Scientist: The starting design is a 66-residue minibinder against the pyridoxal phosphate homeostasis protein from Erysipelotrichaceae.

The target sequence is: MSNYSKIRQDLTNQKLIVVSKKRSIEQIQQYYLMGERCFGENRAEELIDKAKQLPQDIEWHFIGHLQRNKVKMILPYVSYIQSVESIELVKIIDKEAQKLDKVIPILIQFNFAQEDTKSGIDKEEAITFINQCLTYPNVKVQGIMCMGPHTENTEEILAVFKEAQTYFNMLQEKFGHDMIKECSMGMSDDYLIACQCGSTMVRIGSKLFE

The starting binder is: MKKKEIEPVDVEFEGKTLKFEVDKNYNGPSLSYLDGDKIRALLYPDGKVKIYEVEDGEVELIKVIN

Folding the sequences together gives this model.
Amino acid sequence: MSNYSKIRQDLTNQKLIVVSKKRSIEQIQQYYLMGERCFGENRAEELIDKAKQLPQDIEWHFIGHLQRNKVKMILPYVSYIQSVESIELVKIIDKEAQKLDKVIPILIQFNFAQEDTKSGIDKEEAITFINQCLTYPNVKVQGIMCMGPHTENTEEILAVFKEAQTYFNMLQEKFGHDMIKECSMGMSDDYLIACQCGSTMVRIGSKLFE
Amino acid sequence: MKKKEIEPVDVEFEGKTLKFEVDKNYNGPSLSYLDGDKIRALLYPDGKVKIYEVEDGEVELIKVIN
């Protein structure tokens, strides 16, 4: 059984985001032909170049750090931005999306994995941040995203994803399940634990392209 | 982004018709299916068609039409 078949067998209720960074058009096309439609990219120029060469019904997710000056160029191609961590970025997305008469789905990236600040907002800022996002009509908050810790320690991974689950559930109670419906967490080495903790989207690259 | 301008394109394969809906304003490939989910084809902007058999997580190129 291939890694792909095993991963799909493991994902009962989760959306698979095929992380395609540094992969060729031919490699992406193989998964597209197998029925996959959601692909994740970390870099704006790479996403645009691929989107122009692959079928139009691909749902492109931006999952890396999105520089403010790249927003205008990717919005015609991107379907989803999972890596939103500042209100300044939200303002720019809203402005550029308005020009295109689009509403852009976003996830708010949180930092649950480490004590010192990395990518993502602090959990204590969640409600304030989301309330600010709600004032921007061309941005649609649909949930949260986080990364697991850089460790092989299963207990540490579980602790991080359980905390993310607790915050996701709280945000659903506060803002409604119809709005807060996506919890994007879990990658090649930790997606099984993420799925046990209520993940709705997993972002898998290396295991799909070995 | 330009509005979609769809043009139907039919391609014959083994006595059956592959039906594509090509967006004239889009420079990427278009997908078509042939009877069930096992045969899938991509029509490229240069007119090339690649026909694949897809089964059990395996993808095999079975025909190229230029």
């Amino acid at each position: 059984m291939s890694n792909y078949s095993k991963i799909r067998q493991d994902l009962t209720n989760q959306k698979l985001i095929v992380v395609s960074k540094k992969r060729s058009i031919e490699q992406i096309q193989q998964y597209y032909l197998m029925g996959e439609r959601c692909f994740g990219e970390n870099r704006a120029e790479e996403l645009i170049d691929k989107a122009k060469q692959l079928p139009q019904d691909i749902e492109w997710h931006f999952i890396g750090h999105l520089q403010r000056n790249k927003v205008k160029m990717i919005l015609p191609y991107v379907s989803y931005i999972q890596s939103v961590e500042s209100i300044e970025l939200v303002k720019i997305i809203d402005k550029e999306a308005q020009k295109l008469d689009k509403v852009i789905p976003i996830l708010i990236q949180f930092n649950f994995a480490q004590e010192d600040t990395k990518s993502g907002i602090d959990k204590e800022e969640a409600i304030t941040f989301i309330n600010q996002c709600l004032t921007y009509p061309n941005v649609k908050v649909q949930g949260i995203m986080c990364m697991g810790p850089h460790t092989e320690n299963t207990e540490e991974i579980l602790a991080v994803f359980k905390e993310a689950q607790t915050y996701f559930n709280m945000l659903q109670e506060k803002f409604g399940h119809d709005m807060i419906k996506e919890c994007s967490m879990g990658m090649s080495d930790d997606y099984l634990i993420a799925c046990q903790c209520g993940s709705t989207m997993v972002r898998i690259g290396s295991k799909l392209f070995e | 982004m330009k509005k979609k301008e769809i043009e139907p394109v039919d391609v014959e394969f083994e006595g059956k018709t592959l039906k594509f809906e090509v967006d004239k304003n889009y420079n990427g490939p278009s997908l078509s299916y042939l009877d069930g989910d096992k045969i899938r084809a991509l029509l490229y902007p240069d007119g090339k068609v690649k026909i694949y058999e897809v089964e059990d997580g395996e993808v095999e190129l079975i025909k190229v039409i230029n």

How does it sit?

Colleague: None of these binders has been made or assayed, so structures and outcomes alike are computed predictions. The binder lays its sheet against a target helix, with Arg40, Leu42, Tyr52, Val54 and Val59 surrounding target Leu33. Its Tyr44 and Tyr52 hydrogen-bond to target Gln29. Alongside, binder Asp23 and a loop carrying Tyr26 and Pro29 meet the target stretch from Ala51 to Gln56.

Scientist: What's the binding outcome of the binder mutations p.Tyr26Phe/p.Pro29Tyr?

Colleague: A large predicted reduction, so the start remains the incumbent. Without its hydroxyl, binder residue 26 loses hydrogen bonds to the backbone of target Ala51 and Leu54 and touches only Gln56. Binder Tyr29 keeps proline's contacts and adds a bond to target Gln29. The missing hydroxyl is a plausible cause, though losing proline's rigidity may also matter.

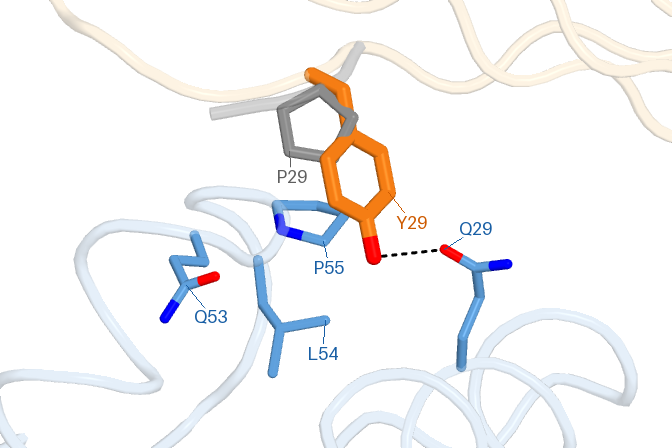
Binder p.Pro29Tyr is shown with the old side chain gray, the new one orange, and target Gln29, Gln53, Leu54 and Pro55 blue. The close-ups each come from a single predicted structure, whose polar contacts are dashed; the text follows the consensus of the predictions, so the two can differ.

Scientist: Were the binder to carry p.Leu42Asp, how would it fare?

Colleague: Likely far worse than the incumbent. Binder Leu42 rests against target Gln29 and Leu33, whereas the variant cannot be placed reliably. Presumably a charged carboxylate is costly to bury beside a hydrophobic leucine.

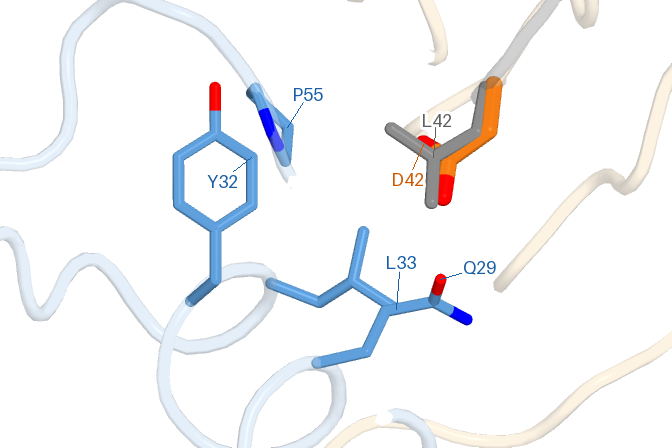
Binder p.Leu42Asp is overlaid on the earlier design's pose, beside target Gln29, Tyr32, Leu33 and Pro55.

Scientist: Could p.Asp23Tyr cost the binder some of its grip?

Colleague: Yes, the predicted grip loosens sharply. Aspartate hydrogen-bonds to target Gln56, while tyrosine only leans on it. Binder Tyr26 gains bonds to the backbone of target Pro55 and Gln56, and binder Val54 slips off target Leu33 and Met34. Gln56 seems better served by a small acceptor than a bulky ring.

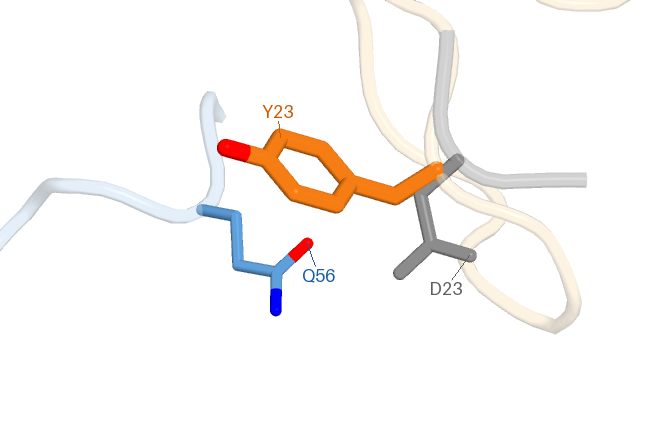
Binder p.Asp23Tyr is shown with target Gln56.

Scientist: What does p.Leu42Ile/p.Tyr44Glu do to binding?

Colleague: It brings a large computed drop. Binder Ile42 touches target Tyr32 and Leu33 instead of Gln29 and Leu33. Binder Glu44 hardly reaches Gln29, and binder Tyr52 loses its bond to it too. This broad retreat from target Gln29 may outweigh some new packing elsewhere, but neither mutation can be blamed alone.

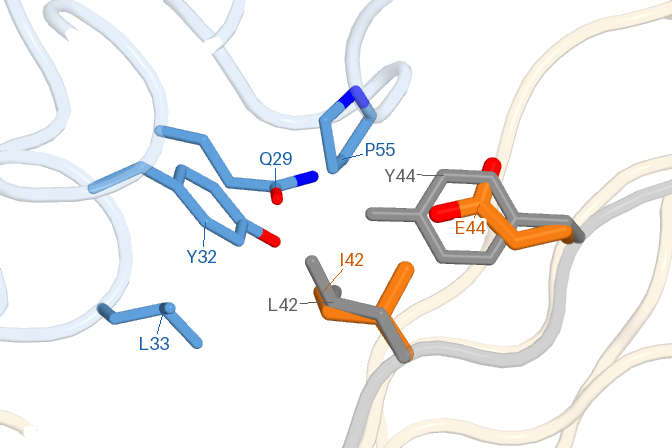
Binder p.Leu42Ile/p.Tyr44Glu appears beside target Gln29, Tyr32, Leu33 and Pro55.

Scientist: How would a binder with p.Arg40Lys compare?

Colleague: Likely on par with the incumbent, which keeps arginine. Both side chains lie against target Leu33 and hydrogen-bond to its backbone, so a long aliphatic stem ending in a donor appears sufficient.

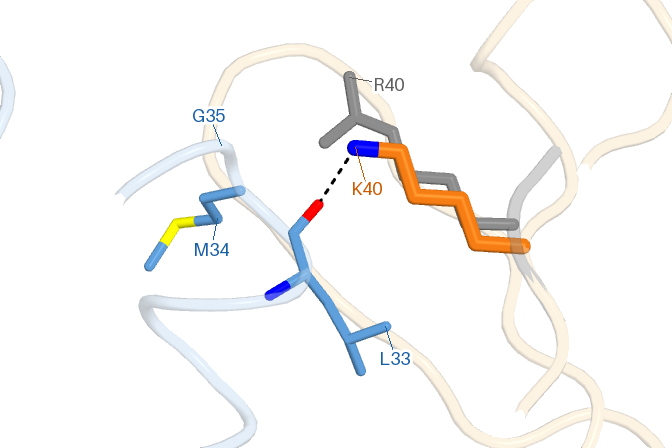
Binder p.Arg40Lys is shown with target Leu33, Met34 and Gly35.

Scientist: Could p.Asn27Pro weaken the hold?

Colleague: No, the modelled hold tightens, and this becomes the incumbent. Asparagine only grazes target Lys52, but proline settles against it, and binder Gly28 gains a backbone-to-backbone hydrogen bond with that lysine. Proline restricts the backbone, which may fix the loop in a suitable shape.

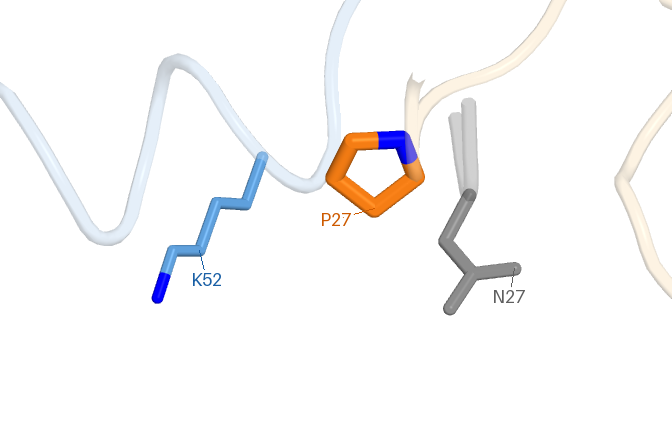
Binder p.Asn27Pro is shown with target Lys52.

Scientist: What's the outcome of p.Lys4Tyr/p.Tyr44Leu?

Colleague: A reduction in predicted binding. Binder residue 4 loses its faint touch on target Gln56, and residue 44 its hydrogen bond to target Gln29, with neither finding a lasting partner. Binder Met1 also leaves target Pro76. These contacts don't establish which loss matters.

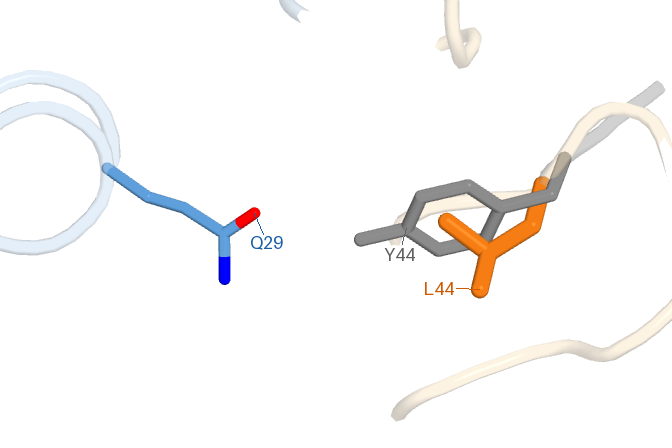
Binder p.Tyr44Leu is drawn with target Gln29.

Scientist: Were it to carry p.Lys4His/p.Pro29Val/p.Leu31Phe/p.Arg40Thr, how would it fare?

Colleague: Likely far worse, and there is no dependable pose to read contacts from. In the incumbent, Pro29 fits against target Gln53 through Pro55, Leu31 meets target Tyr32, and Lys4 skims target Gln56. Threonine is probably too short to copy Arg40's bond to the target backbone, and valine may relax the loop, but four simultaneous mutations leave the cause open.

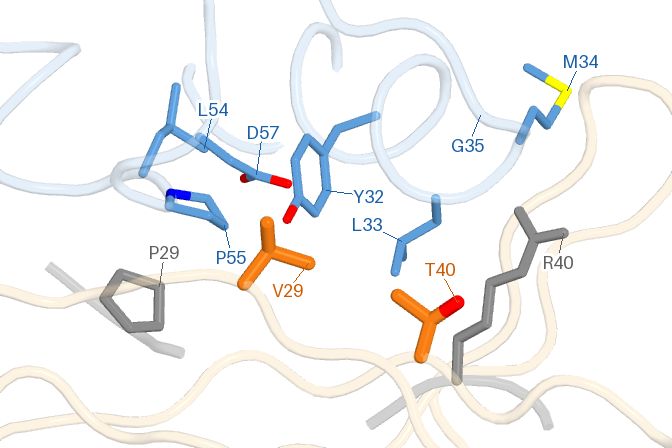
Binder p.Pro29Val/p.Arg40Thr is overlaid on the earlier design's pose, with target residues including Tyr32, Leu33, Leu54 and Pro55.

Scientist: Could p.Pro27Asp/p.Val54Phe cost some grip?

Colleague: Yes, a great deal in the prediction. Binder Asp27 scarcely meets target Lys52 despite their opposite charges. Binder Phe54 presses on target Met34, which valine only brushes in the incumbent, but binder Val59 loses target Gln30. Giving up the proline probably hurts, and the ring may crowd its neighbours.

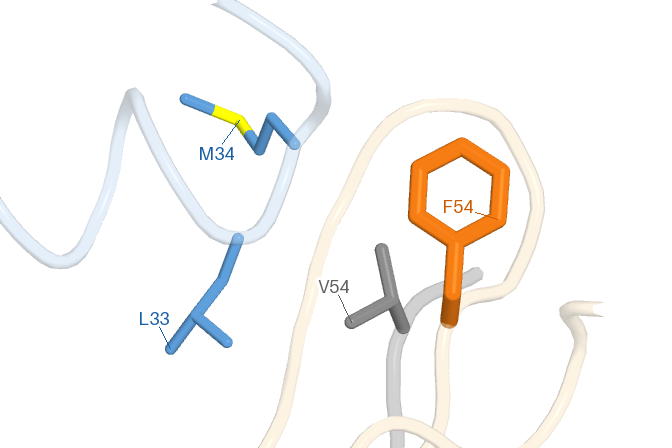
Binder p.Val54Phe appears beside target Leu33 and Met34.

Scientist: What's the binding outcome of p.Tyr26Arg?

Colleague: A predicted reduction. Tyrosine's bonds to the backbone of target Ala51 and Leu54 vanish, along with its packing against Pro55. Binder Asp23, Arg26, Gly28 and Pro29 now make backbone-mediated bonds with target Gln56, while Asp23 loses its original bond there. Apparently this new network cannot replace a ring that holds a hydroxyl against the target's main chain.

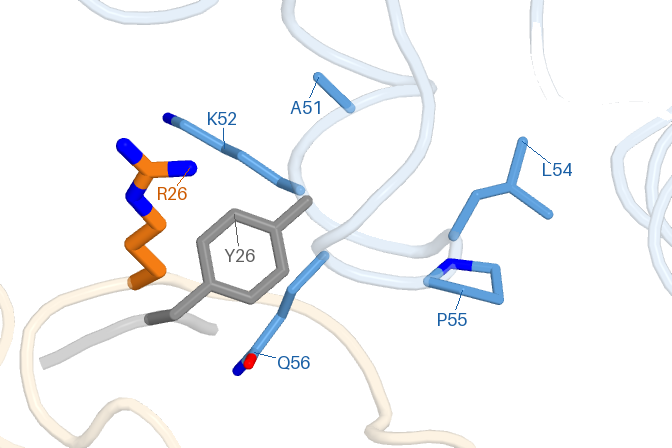
Binder p.Tyr26Arg is shown with target Ala51, Lys52, Leu54, Pro55 and Gln56.

Scientist: How would p.Pro27Leu/p.Leu31Ser fare against the incumbent?

Colleague: Likely much worse. Binder Leu27 makes only glancing contact with target Lys52, suggesting that proline offers shape more than hydrophobicity. Binder Ser31 still touches target Tyr32 and adds a hydrogen bond to it, but has less nonpolar surface to offer. Either mutation could contribute.

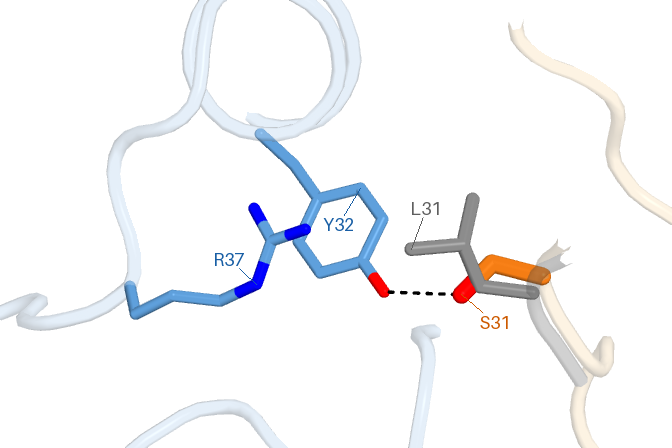
Binder p.Leu31Ser is drawn with target Tyr32 and Arg37.

Scientist: Might p.Tyr44His/p.Val54Tyr loosen the grip?

Colleague: Yes, the computed grip loosens greatly. Binder His44 lacks the hydrogen bond to target Gln29, while Tyr54 swaps valine's light contacts for packing against target Met34. An aromatic at binder position 54 again accompanies a large loss, hinting that bulk is unwelcome, though neither variant isolates it.

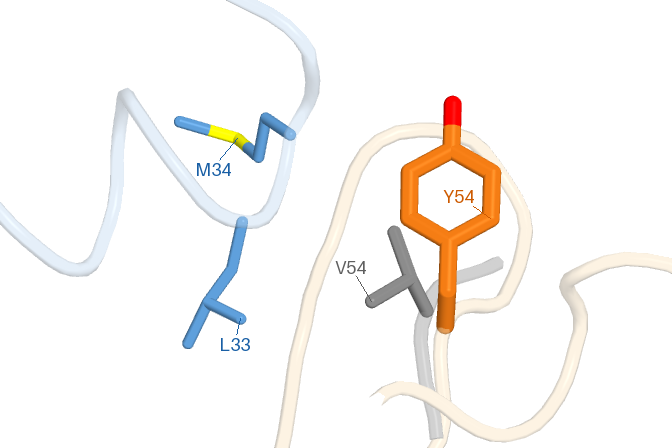
Binder p.Val54Tyr is shown with target Leu33 and Met34.

Scientist: What comes of p.Tyr44Ser?

Colleague: No meaningful shift in predicted binding, and tyrosine stays. Serine makes no persistent target contact, so binder Tyr44's bond to target Gln29 looks dispensable. The earlier losses involving position 44 therefore probably reflect the accompanying mutations or the particular replacements.

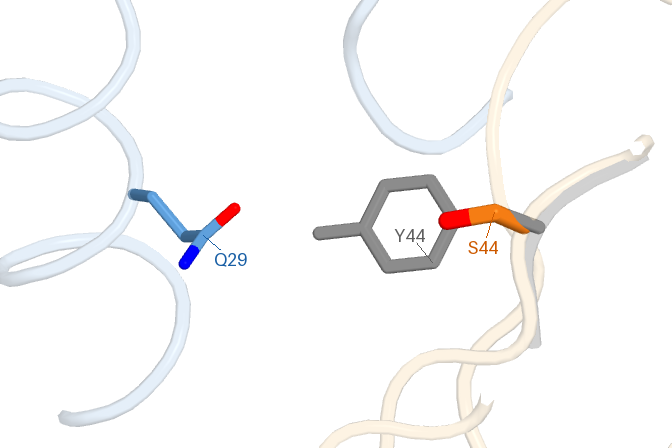
Binder p.Tyr44Ser is drawn with target Gln29.

Scientist: Were the binder to carry p.Glu53Arg/p.Gly57Asp, how would it do?

Colleague: Likely better, and both mutations join the incumbent. Binder Gly57 only skims target Met34, whereas Asp57 hydrogen-bonds to target Ser2 and Ser5. A carboxylate pairs well with serine hydroxyls, making that the visible explanation. Binder residue 53 has no stable target contact before or after, but its charge reversal could act indirectly.

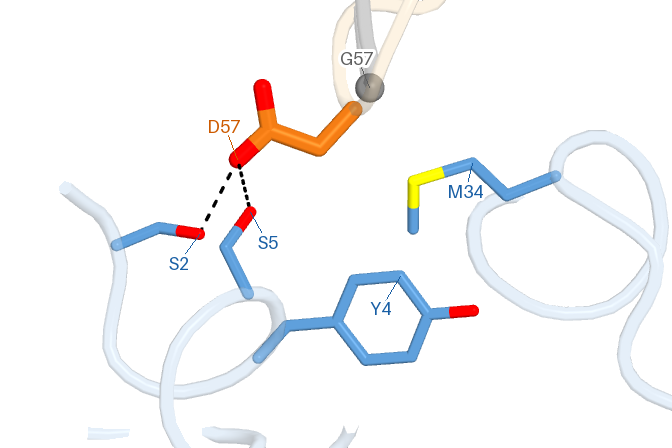
Binder p.Gly57Asp appears with target Ser2, Tyr4, Ser5 and Met34.

Scientist: Could p.Lys4Met/p.Tyr26Phe/p.Gly28Ala/p.Tyr52Thr cost it some grip?

Colleague: Yes, the expected grip is far weaker. Binder Phe26 and Ala28 turn to target Gln56, abandoning bonds to the backbone of target Ala51, Lys52 and Leu54. Binder Asp23 loses its bond and Pro27 its packing, while Met4 has no steady partner. Binder Thr52 loses the bond to target Gln29 and hardly reaches Leu33. The damage seems spread across loop and sheet.

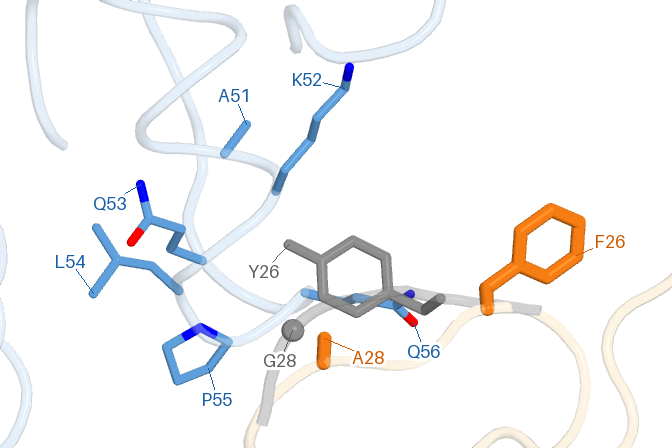
Binder p.Tyr26Phe/p.Gly28Ala is shown along target Ala51 through Gln56.

Scientist: What's the binding outcome of p.Leu31Phe/p.Ser32Ala/p.Tyr33Asp/p.Asp37Gly?

Colleague: A predicted improvement, and all four are kept. Binder Phe31 takes over leucine's contact with target Tyr32, and binder Arg40 adds a bond to the backbone of target Met34. Binder residue 33 gives up its bond to target Arg37, Val54 loses its packing, and residues 32 and 37 still have no lasting target contact. Aromatic pairing may help, but Phe31 also appears in a much poorer variant, so it cannot take the credit alone.

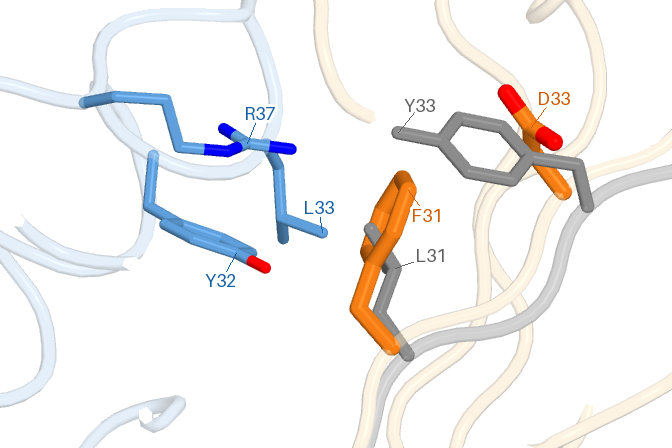
Binder p.Leu31Phe/p.Tyr33Asp is shown with target Tyr32, Leu33 and Arg37.

Scientist: Which design comes out best overall?

Colleague: This incumbent, which has a confidently modelled interface and is predicted to bind far better than the start. It carries p.Asn27Pro/p.Leu31Phe/p.Ser32Ala/p.Tyr33Asp/p.Asp37Gly/p.Glu53Arg/p.Gly57Asp.

Its sequence is: MKKKEIEPVDVEFEGKTLKFEVDKNYPGPSFADLDGGKIRALLYPDGKVKIYRVEDDEVELIKVIN

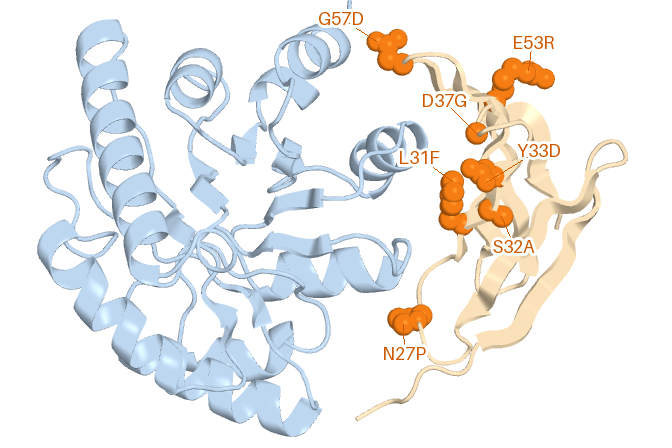
The whole final complex has the target in pale blue, the binder in pale orange, and side chains that differ from the start as orange spheres.

Scientist: So what does this target want from a binder?

Colleague: The predictions favor a closely fitted loop against target Ala51 through Gln56. On the binder, that means a small acceptor at Asp23, the ring and hydroxyl of Tyr26, and proline at 27, with Gly28 and Pro29 retained.

Around target Leu33, they favor nonpolar packing from binder Leu42, Tyr52 and Val59, plus a long donor at 40, either arginine or lysine. The best design also sets Phe31 against target Tyr32 and Asp57 against target Ser2 and Ser5, although each arrives with other mutations. Binder position 44 tolerates serine.

They argue against aspartate at binder position 42, tyrosine at 23 and replacing Tyr26 or Pro27, and less certainly against aromatics at 54. Extra hydrogen bonds elsewhere are not predicted to make up for breaking the loop's ties to the target backbone.